Editing a minibinder against a putative phage integrase

The target is a putative phage integrase from Termititenax, possibly just one domain of the protein. The starting binder was a 94-residue miniprotein.

Target sequence: MKICNETEIKKLFGDRKTPSETLYYMALCYYSALRVSEALQYDGSNIITGKGGHERFVYFSKEAEKYAADVNSKQLTRHAIYNRVYRASARALGYGISPHDLRRSRATVLYKKTHNISKIQMLLGHKDASTTFQYIIYEENDVEKTYRFCFSR

Starting binder: MKKEISKMLKELDQVLDANLDDSYEFDLRFFDADDNKPARLIIGIYYDDIPEIDVTANKDRLEVELKNVKLTPKKKKILEELKEVIKKYREVFQ

The predicted pose of the binder on its target:
């Protein structure tokens, strides 16, 4: 799993070769932190209703509005979204990522800015806050490094 | 061959979408053969964004990794359905 920083996100979205329909799905997965399944259902509403009738809110940022306003973009399949995101990131960043990596990256960026795990849990639609902690704070072998950095300032 | 890969991925998508509820997400990735690696399929299954099952397939084998989860009868059924689709399209891995 990869976490992109904001500089990498700017490079990714600024690549002029990326088609508008790819940018649309990337923006839903990053700025709104949607799952691909949710992005496929998204119709411009502030609410997504899942298979079981469960509802959750869709958050928009000013950045997402310029990409997501074009709702007449071509409908892609799940596989096409994954492939296009992988290819766009490989071209723009030098390594391929997934829509899931975009969702995680957004959650991580917002957590670092707000330190509000409950808002991140709501953004992601997680049932359990422990999942949200694991999702955004997981760094392989990084717990010790994080404490050492803080103490060795 | 691209057409058959797309058909396989569509059928795998249908199996997963039909059997997994809203808390699940999955990815499907197919990589063509390159100088160092054979053609391969990777399926990732996540519950509430936490990885639970990885499936990797190529011309020689199919591997399943369970990450901190038990293999329930429901998960066995999903894996068997995925296996049958992969077997149906085995030529894409050549």
């Amino acid at each position: 799993m990869k976490i992109c920083n904001e500089t990498e996100i700017k490079k990714l979205f600024g690549d002029r070769k990326t088609p508008s329909e790819t940018l649309y799905y990337m923006a839903l997965c990053y700025y709104s932190a949607l799952r691909v399944s949710e992005a496929l259902q998204y119709d411009g509403s502030n609410i997504i209703t899942g298979k079981g009738g469960h509802e959750r809110f869709v958050y928009f940022s000013k950045e997402a509005e310029k990409y997501a306003a074009d709702v007449n973009s071509k409908q892609l399949t799940r596989h096409a979204i994954y492939n296009r995101v992988y290819r766009a990131s490989a071209r723009a960043l030098g390594y391929g990522i997934s829509p899931h990596d975009l969702r995680r990256s957004r959650a991580t960026v917002l957590y670092k800015k707000t330190h509000n795990i409950s808002k991140i849990q709501m953004l992601l639609g997680h049932k359990d806050a422990s999942t949200t902690f694991q999702y955004i704070i997981y760094e392989e072998n990084d717990v010790e490094k994080t404490y050492r950095f803080c103490f060795s300032r | 061959m691209k057409k058959e890969i797309s058909k396989m991925l569509k059928e795998l998508d249908q199996v997963l979408d039909a059997n997994l509820d809203d808390s699940y997400e999955f990815d499907l990735r197919f990589f063509d053969a390159d100088d160092n690696k054979p053609a391969r399929l990777i399926i990732g299954i996540y519950y509430d964004d936490i990885p639970e099952i990885d499936v990797t397939a190529n011309k020689d084998r199919l591997e399943v990794e369970l990450k901190n989860v038990k293999l329930t009868p429901k998960k066995k059924k999903i894996l068997e359905e995925l296996k049958e689709v992969i077997k149906k399209y085995r030529e894409v891995f050549q």

The site is mostly helical and rich in basic and aromatic side chains. On one side, the binder's first helix and first strand met target Arg35, Val36, Ser37, Arg78, His79, Tyr82 and Tyr86, along with the loop carrying Lys51. On the other, binder residues 46 to 50 faced target His100, Arg103, His126 and the helix bearing Thr131, Gln134 and Tyr135.

All structures and outcomes were computed rather than measured, with each effect obtained by comparing predicted interfaces. Every design was made from, and judged against, the best one so far, called the parent.

1. Asp27Glu and Asp48Asn together gave a predicted gain and became the parent. In the binder's first strand, the longer Glu27 still lay against target Tyr82. In the loop, Asn48 kept its contact with target Thr131 but gave up the aspartate's salt bridge to Arg35 and its hold on His126 and Lys127. Binder Asp49 took over the bridge to Arg35, while Ile50 and Pro51 reached target Tyr138. That rearrangement may have repaid the lost bonds, though neither edit can be credited alone.

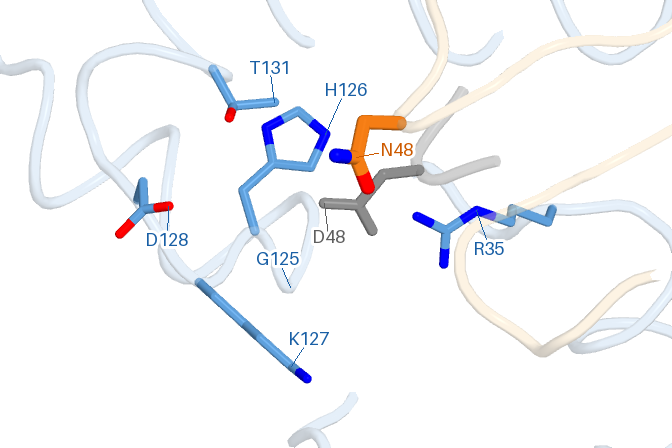
Asp48Asn near target Arg35, His126, Lys127 and Thr131, with the old side chain gray, the new one orange and target residues blue. Each close-up shows one of several predicted models, with close polar atoms joined by dashes; the text counts only contacts that most of the models share.

2. Asp22Asn brought a predicted loss, and the parent stayed. This loop aspartate had rested against target Gly50 and Lys51 and hydrogen-bonded to the Lys51 backbone. Asparagine still touched Lys51 but lost the rest, and new contacts from binder Glu65 and Leu66 to target Lys145 and Glu144 did not compensate. Since the side chains are so alike in shape, the negative charge probably mattered beside this basic loop.

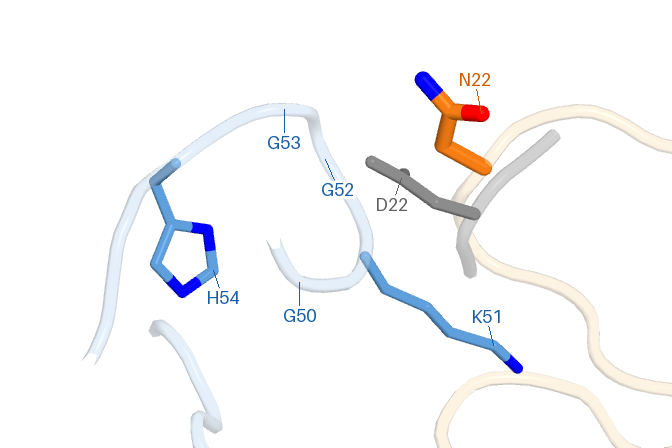
Asp22Asn beside target Gly50, Lys51 and Gly52.

3. Asp22Leu also came out as a predicted loss and was dropped. Like asparagine, leucine retained only the contact with target Lys51. It can neither accept a side-chain hydrogen bond nor offset a positive charge, which fits a preference for a carboxylate here.

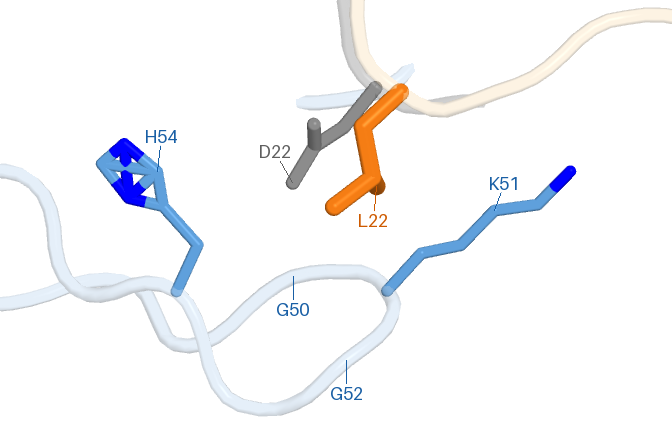
Asp22Leu beside target Gly50, Lys51, Gly52 and His54.

4. With Lys37Asn there was a predicted gain, and the edit was carried forward. Neither residue at this binder loop position made a lasting contact with the target. Elsewhere, binder Asp22 formed a salt bridge with target Lys127, Tyr46 met Met1 and Val64 met Phe151, while Asp49 let go of Arg35. Removing a positive charge might help against so basic a site, but no direct contact explains the result.

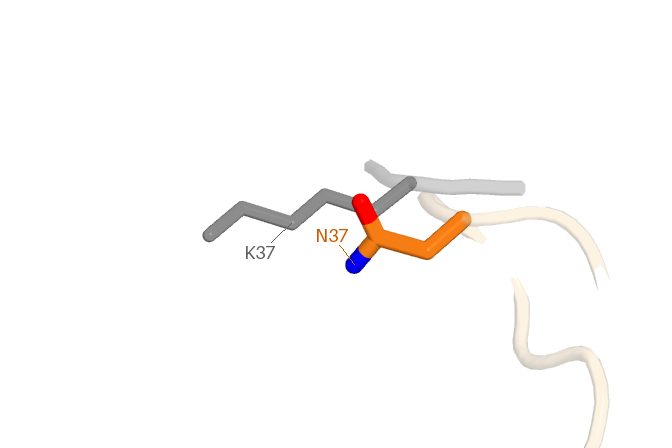
Lys37Asn, with no target residue near enough to draw.

5. Ser6Pro combined with Lys87Leu produced a predicted loss, so neither was kept. Ser6, in the binder's first helix, had grazed target His79, and proline made no persistent contact. In the second helix, Leu87 settled against target Phe151, where lysine had only brushed Arg153. Binder Asp49 regained target Arg35, but the Asp22 bridge to Lys127 and a backbone bond from binder Leu62 to Phe151 disappeared. Proline may have strained the helix, although the pair leaves the cause open.

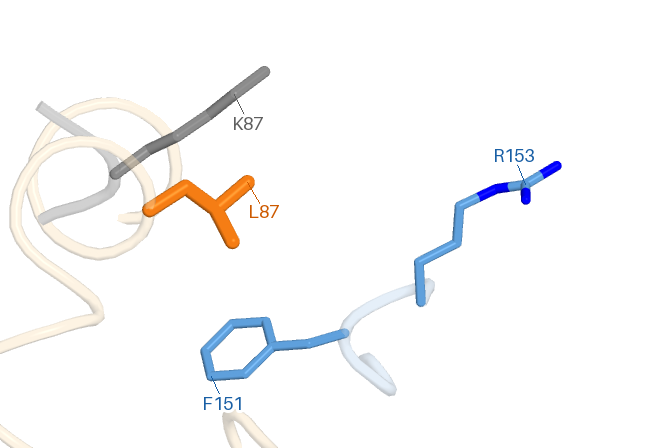
Lys87Leu next to target Phe151 and Arg153.

6. Gly44Pro yielded a predicted gain and joined the parent. This position in the binder's second strand made no stable target contact before or after. The changes appeared along the first strand, where Leu28 came against target Arg78 and Phe31 against Tyr82, while Phe26 and Glu27 released Tyr82. Replacing a flexible glycine with proline restricts the backbone, which may have seated the neighbouring strand differently.

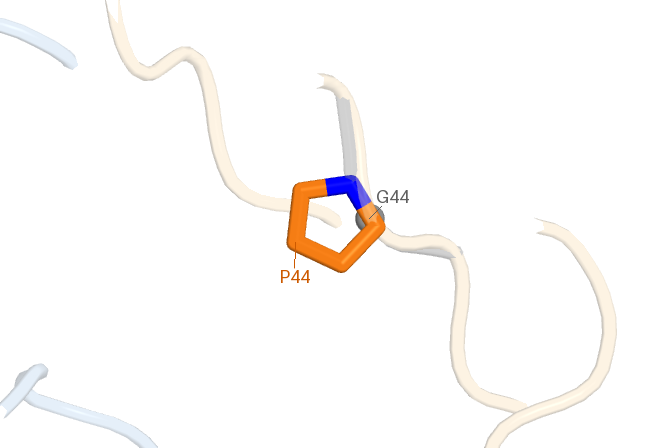
Gly44Pro, with no target residue within drawing range.

7. A predicted gain followed Tyr46Phe and Leu82Ala, and both were retained. In the second strand, Phe46 leaned on target His100 just as tyrosine had, so that contact did not need the hydroxyl. Binder position 82, in the second helix, stayed clear of the target. Binder Asp17 added a salt bridge to target Arg78, while contacts with target Gly50, Phe149 and Phe151 fell away. The new bridge could account for the gain, but it cannot be assigned to either edit.

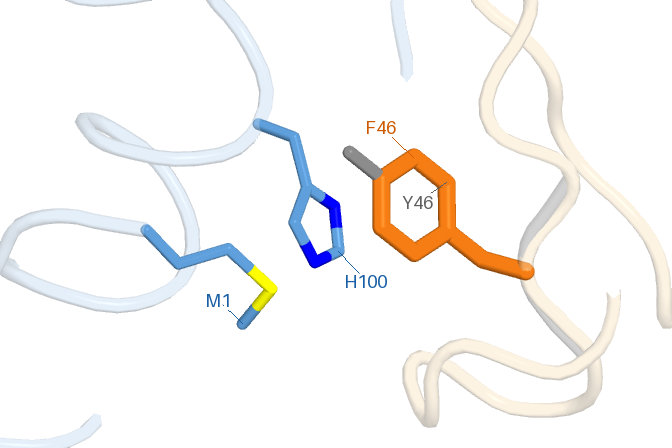
Tyr46Phe with target Met1 and His100.

8. Leu9Tyr with Asn48Leu resulted in a predicted loss, leaving the parent in place. Each new residue kept its predecessor's partner, target His79 for helical Tyr9 and target Thr131 for Leu48. Around them, however, binder Asp13 lost its packing against Arg78, Asp22 its bridge to Lys127 and Glu27 its hydrogen bond to Ser98. New bonds from binder Arg29 to Ser98 and Asp49 to Arg35 were not enough. A bulkier ring at 9 or a nonpolar residue at 48 could each have unsettled this network.

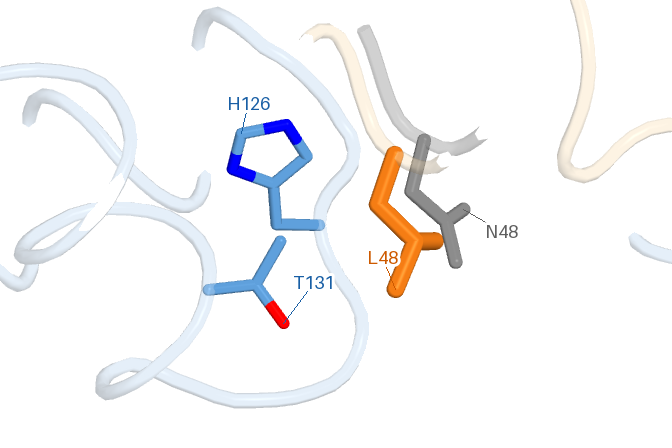
Asn48Leu near target His126 and Thr131.

9. Ile50Leu left the prediction essentially unchanged and was not adopted. Isoleucine, in the binder's third strand, had nestled against target Gln134, Tyr135 and Tyr138. Leucine lost Gln134 but held both tyrosines, suggesting that hydrophobic contact with the rings matters more than the exact branching.

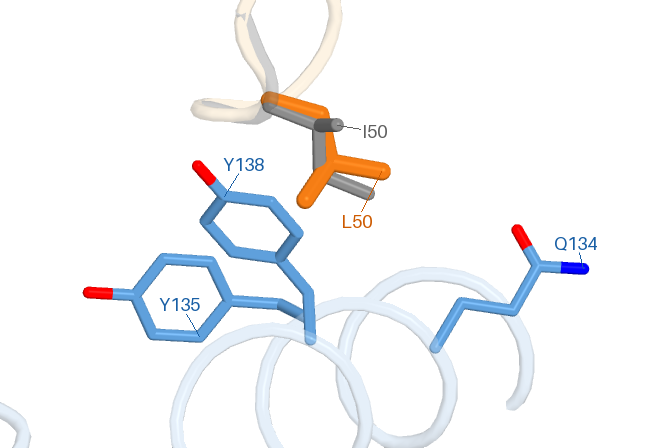
Ile50Leu against target Gln134, Tyr135 and Tyr138.

10. Asp22Ser and Glu27Met caused a large predicted loss and were discarded. Ser22 touched target Lys51 but no longer bridged to Lys127. Met27 lay against target Tyr82, whereas glutamate had by then been hydrogen-bonding to Ser98 and the backbone of His100. Binder Glu25 also lost its bond to the Val36 backbone. Removing both carboxylates from a basic surface is a likely cause. Other replacements of Asp22 had fared poorly on their own, so the share due to Glu27Met is unknown.

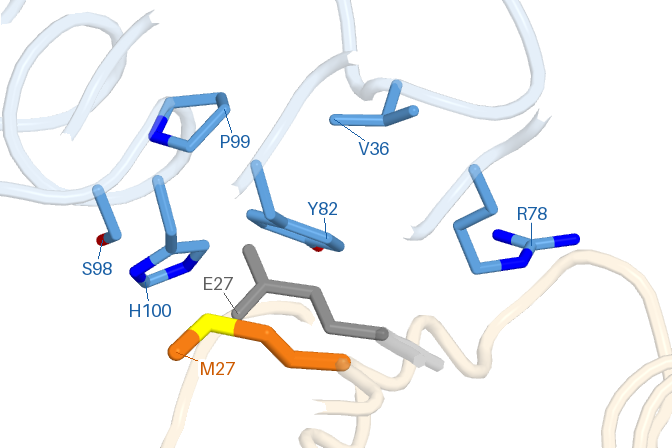
Glu27Met among target Arg78, Tyr82, Ser98 and His100.

11. For Leu28Arg plus Asn48Val the predicted loss was large, and the parent stood. Leu28, in the first strand, had pressed against target Arg78 and made a backbone hydrogen bond to His79. Arginine instead bonded to His79 and Asn83 and lay along Tyr82, while Val48 only skimmed His126 and Thr131. The binder shifted, breaking the bridges from its Asp17 to Lys51 and Asp22 to Lys127, as well as the Phe26 backbone bond to Arg78. A positive charge near Arg78 may have driven the move, but the valine could have contributed.

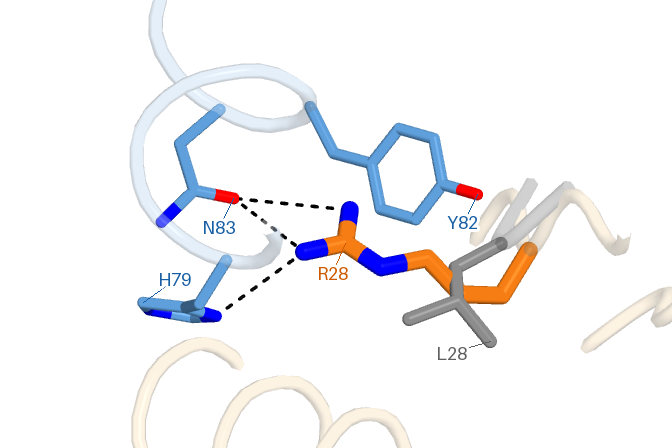
Leu28Arg with target His79, Tyr82 and Asn83, the parent superimposed on the variant's pose.

12. Arg29Pro alone led to a large predicted loss and was set aside. Arginine had lain against target Tyr82, and proline had no lasting partner. Binder Phe26 and Glu27 picked up Tyr82, but Glu25 lost its bond to the Val36 backbone, Asp13 its packing against Arg78 and Asp22 its bridge to Lys127. Proline lacks a backbone NH and probably distorted this interface strand, unlike at position 44, away from the target.

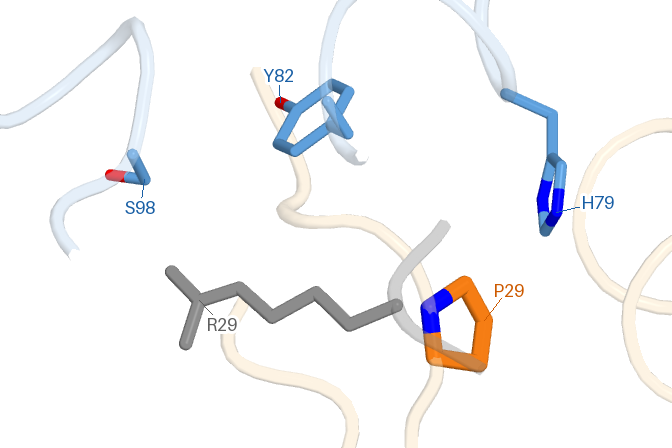
Arg29Pro near target His79, Tyr82 and Ser98.

13. The charge reversal Asp17Lys gave a large predicted loss and was not kept. From the first helix, aspartate had formed salt bridges with target Lys51 and Arg78 and a backbone hydrogen bond to Lys51. Lysine lost these and placed a positive charge close to Arg78. The pose moved, and binder Leu20 and Asp22 came off Lys51 and Lys127 respectively. Repulsion in place of attraction is the natural reading.

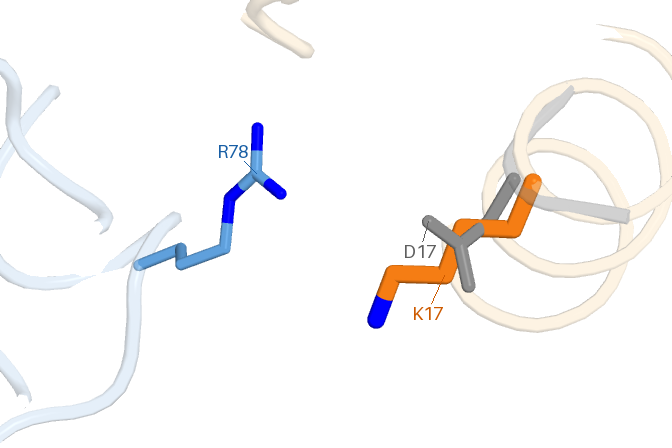
Asp17Lys beside target Arg78, the parent superimposed on the variant's pose.

14. Phe46Met and Ile50Gly together registered a predicted loss, and the parent remained. Methionine preserved the contact with target His100, but glycine left Gln134, Tyr135 and Tyr138 without the side chain that had covered them. Binder Asp22 also lost Lys127, and Leu28 lost Arg78. Given that leucine was tolerated at 50, the missing hydrophobic bulk is a plausible cause, though Phe46Met was never tested alone.

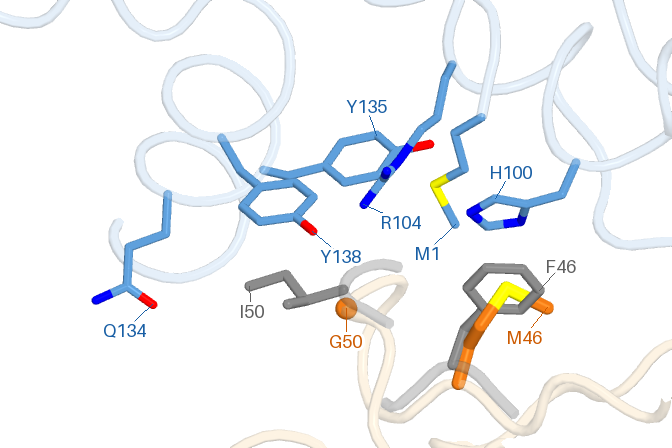
Ile50Gly and Phe46Met with target His100, Gln134, Tyr135 and Tyr138.

15. Glu25Lys ended in a large predicted loss and was rejected. In the first strand, glutamate had rested against target Arg35, hydrogen-bonded to the Val36 and Ser37 backbone and the Ser37 side chain, and formed a salt bridge with Arg78. With lysine, the binder could not be placed reliably, so no new contacts can be described. Backbone amides and a hydroxyl flanked by arginines make a natural carboxylate pocket, which a positive side chain presumably cannot fill.

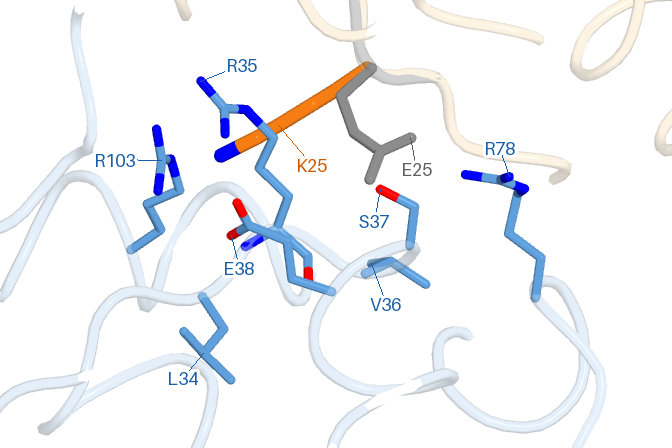
Glu25Lys among target Arg35, Val36, Ser37 and Arg78, the variant laid onto the parent's pose.

The best overall was design 7, carrying Asp27Glu, Lys37Asn, Gly44Pro, Tyr46Phe, Asp48Asn and Leu82Ala. It showed a large predicted gain over the start, with a confidently modelled interface.

Final binder: MKKEISKMLKELDQVLDANLDDSYEFELRFFDADDNNPARLIIPIFYNDIPEIDVTANKDRLEVELKNVKLTPKKKKILEEAKEVIKKYREVFQ

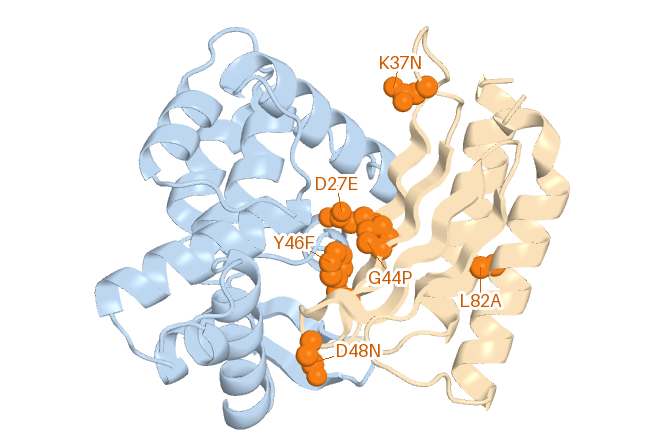
The final complex, with the target pale blue, the binder pale orange and side chains that differ from the start as orange spheres.

For this target, the predictions favor an acidic binder face. The clearest cases are binder Glu25 in the pocket formed by target Val36, Ser37 and Arg78, Asp17 between Lys51 and Arg78, and Asp22 near Lys51 and Lys127. Binder Glu27 bonds to Ser98 and His100, though it was never changed alone, and the unedited Asp13 and Asp49 pair with Arg78 and Arg103.

Around these charges, the predictions favor side chains that cover the target's rings and Arg78: binder Leu9 at His79, Leu28 at Arg78, Arg29 and Phe31 at Tyr82, Phe46 at His100, and isoleucine or leucine at 50 against Tyr135 and Tyr138. Asn37 and Pro44 helped without touching the target. The predictions argue against positive charge near target Arg78, neutral replacements for Asp22 and proline in the first strand. On the weaker evidence of paired edits, they also disfavor nonpolar residues at 48 and glycine at 50.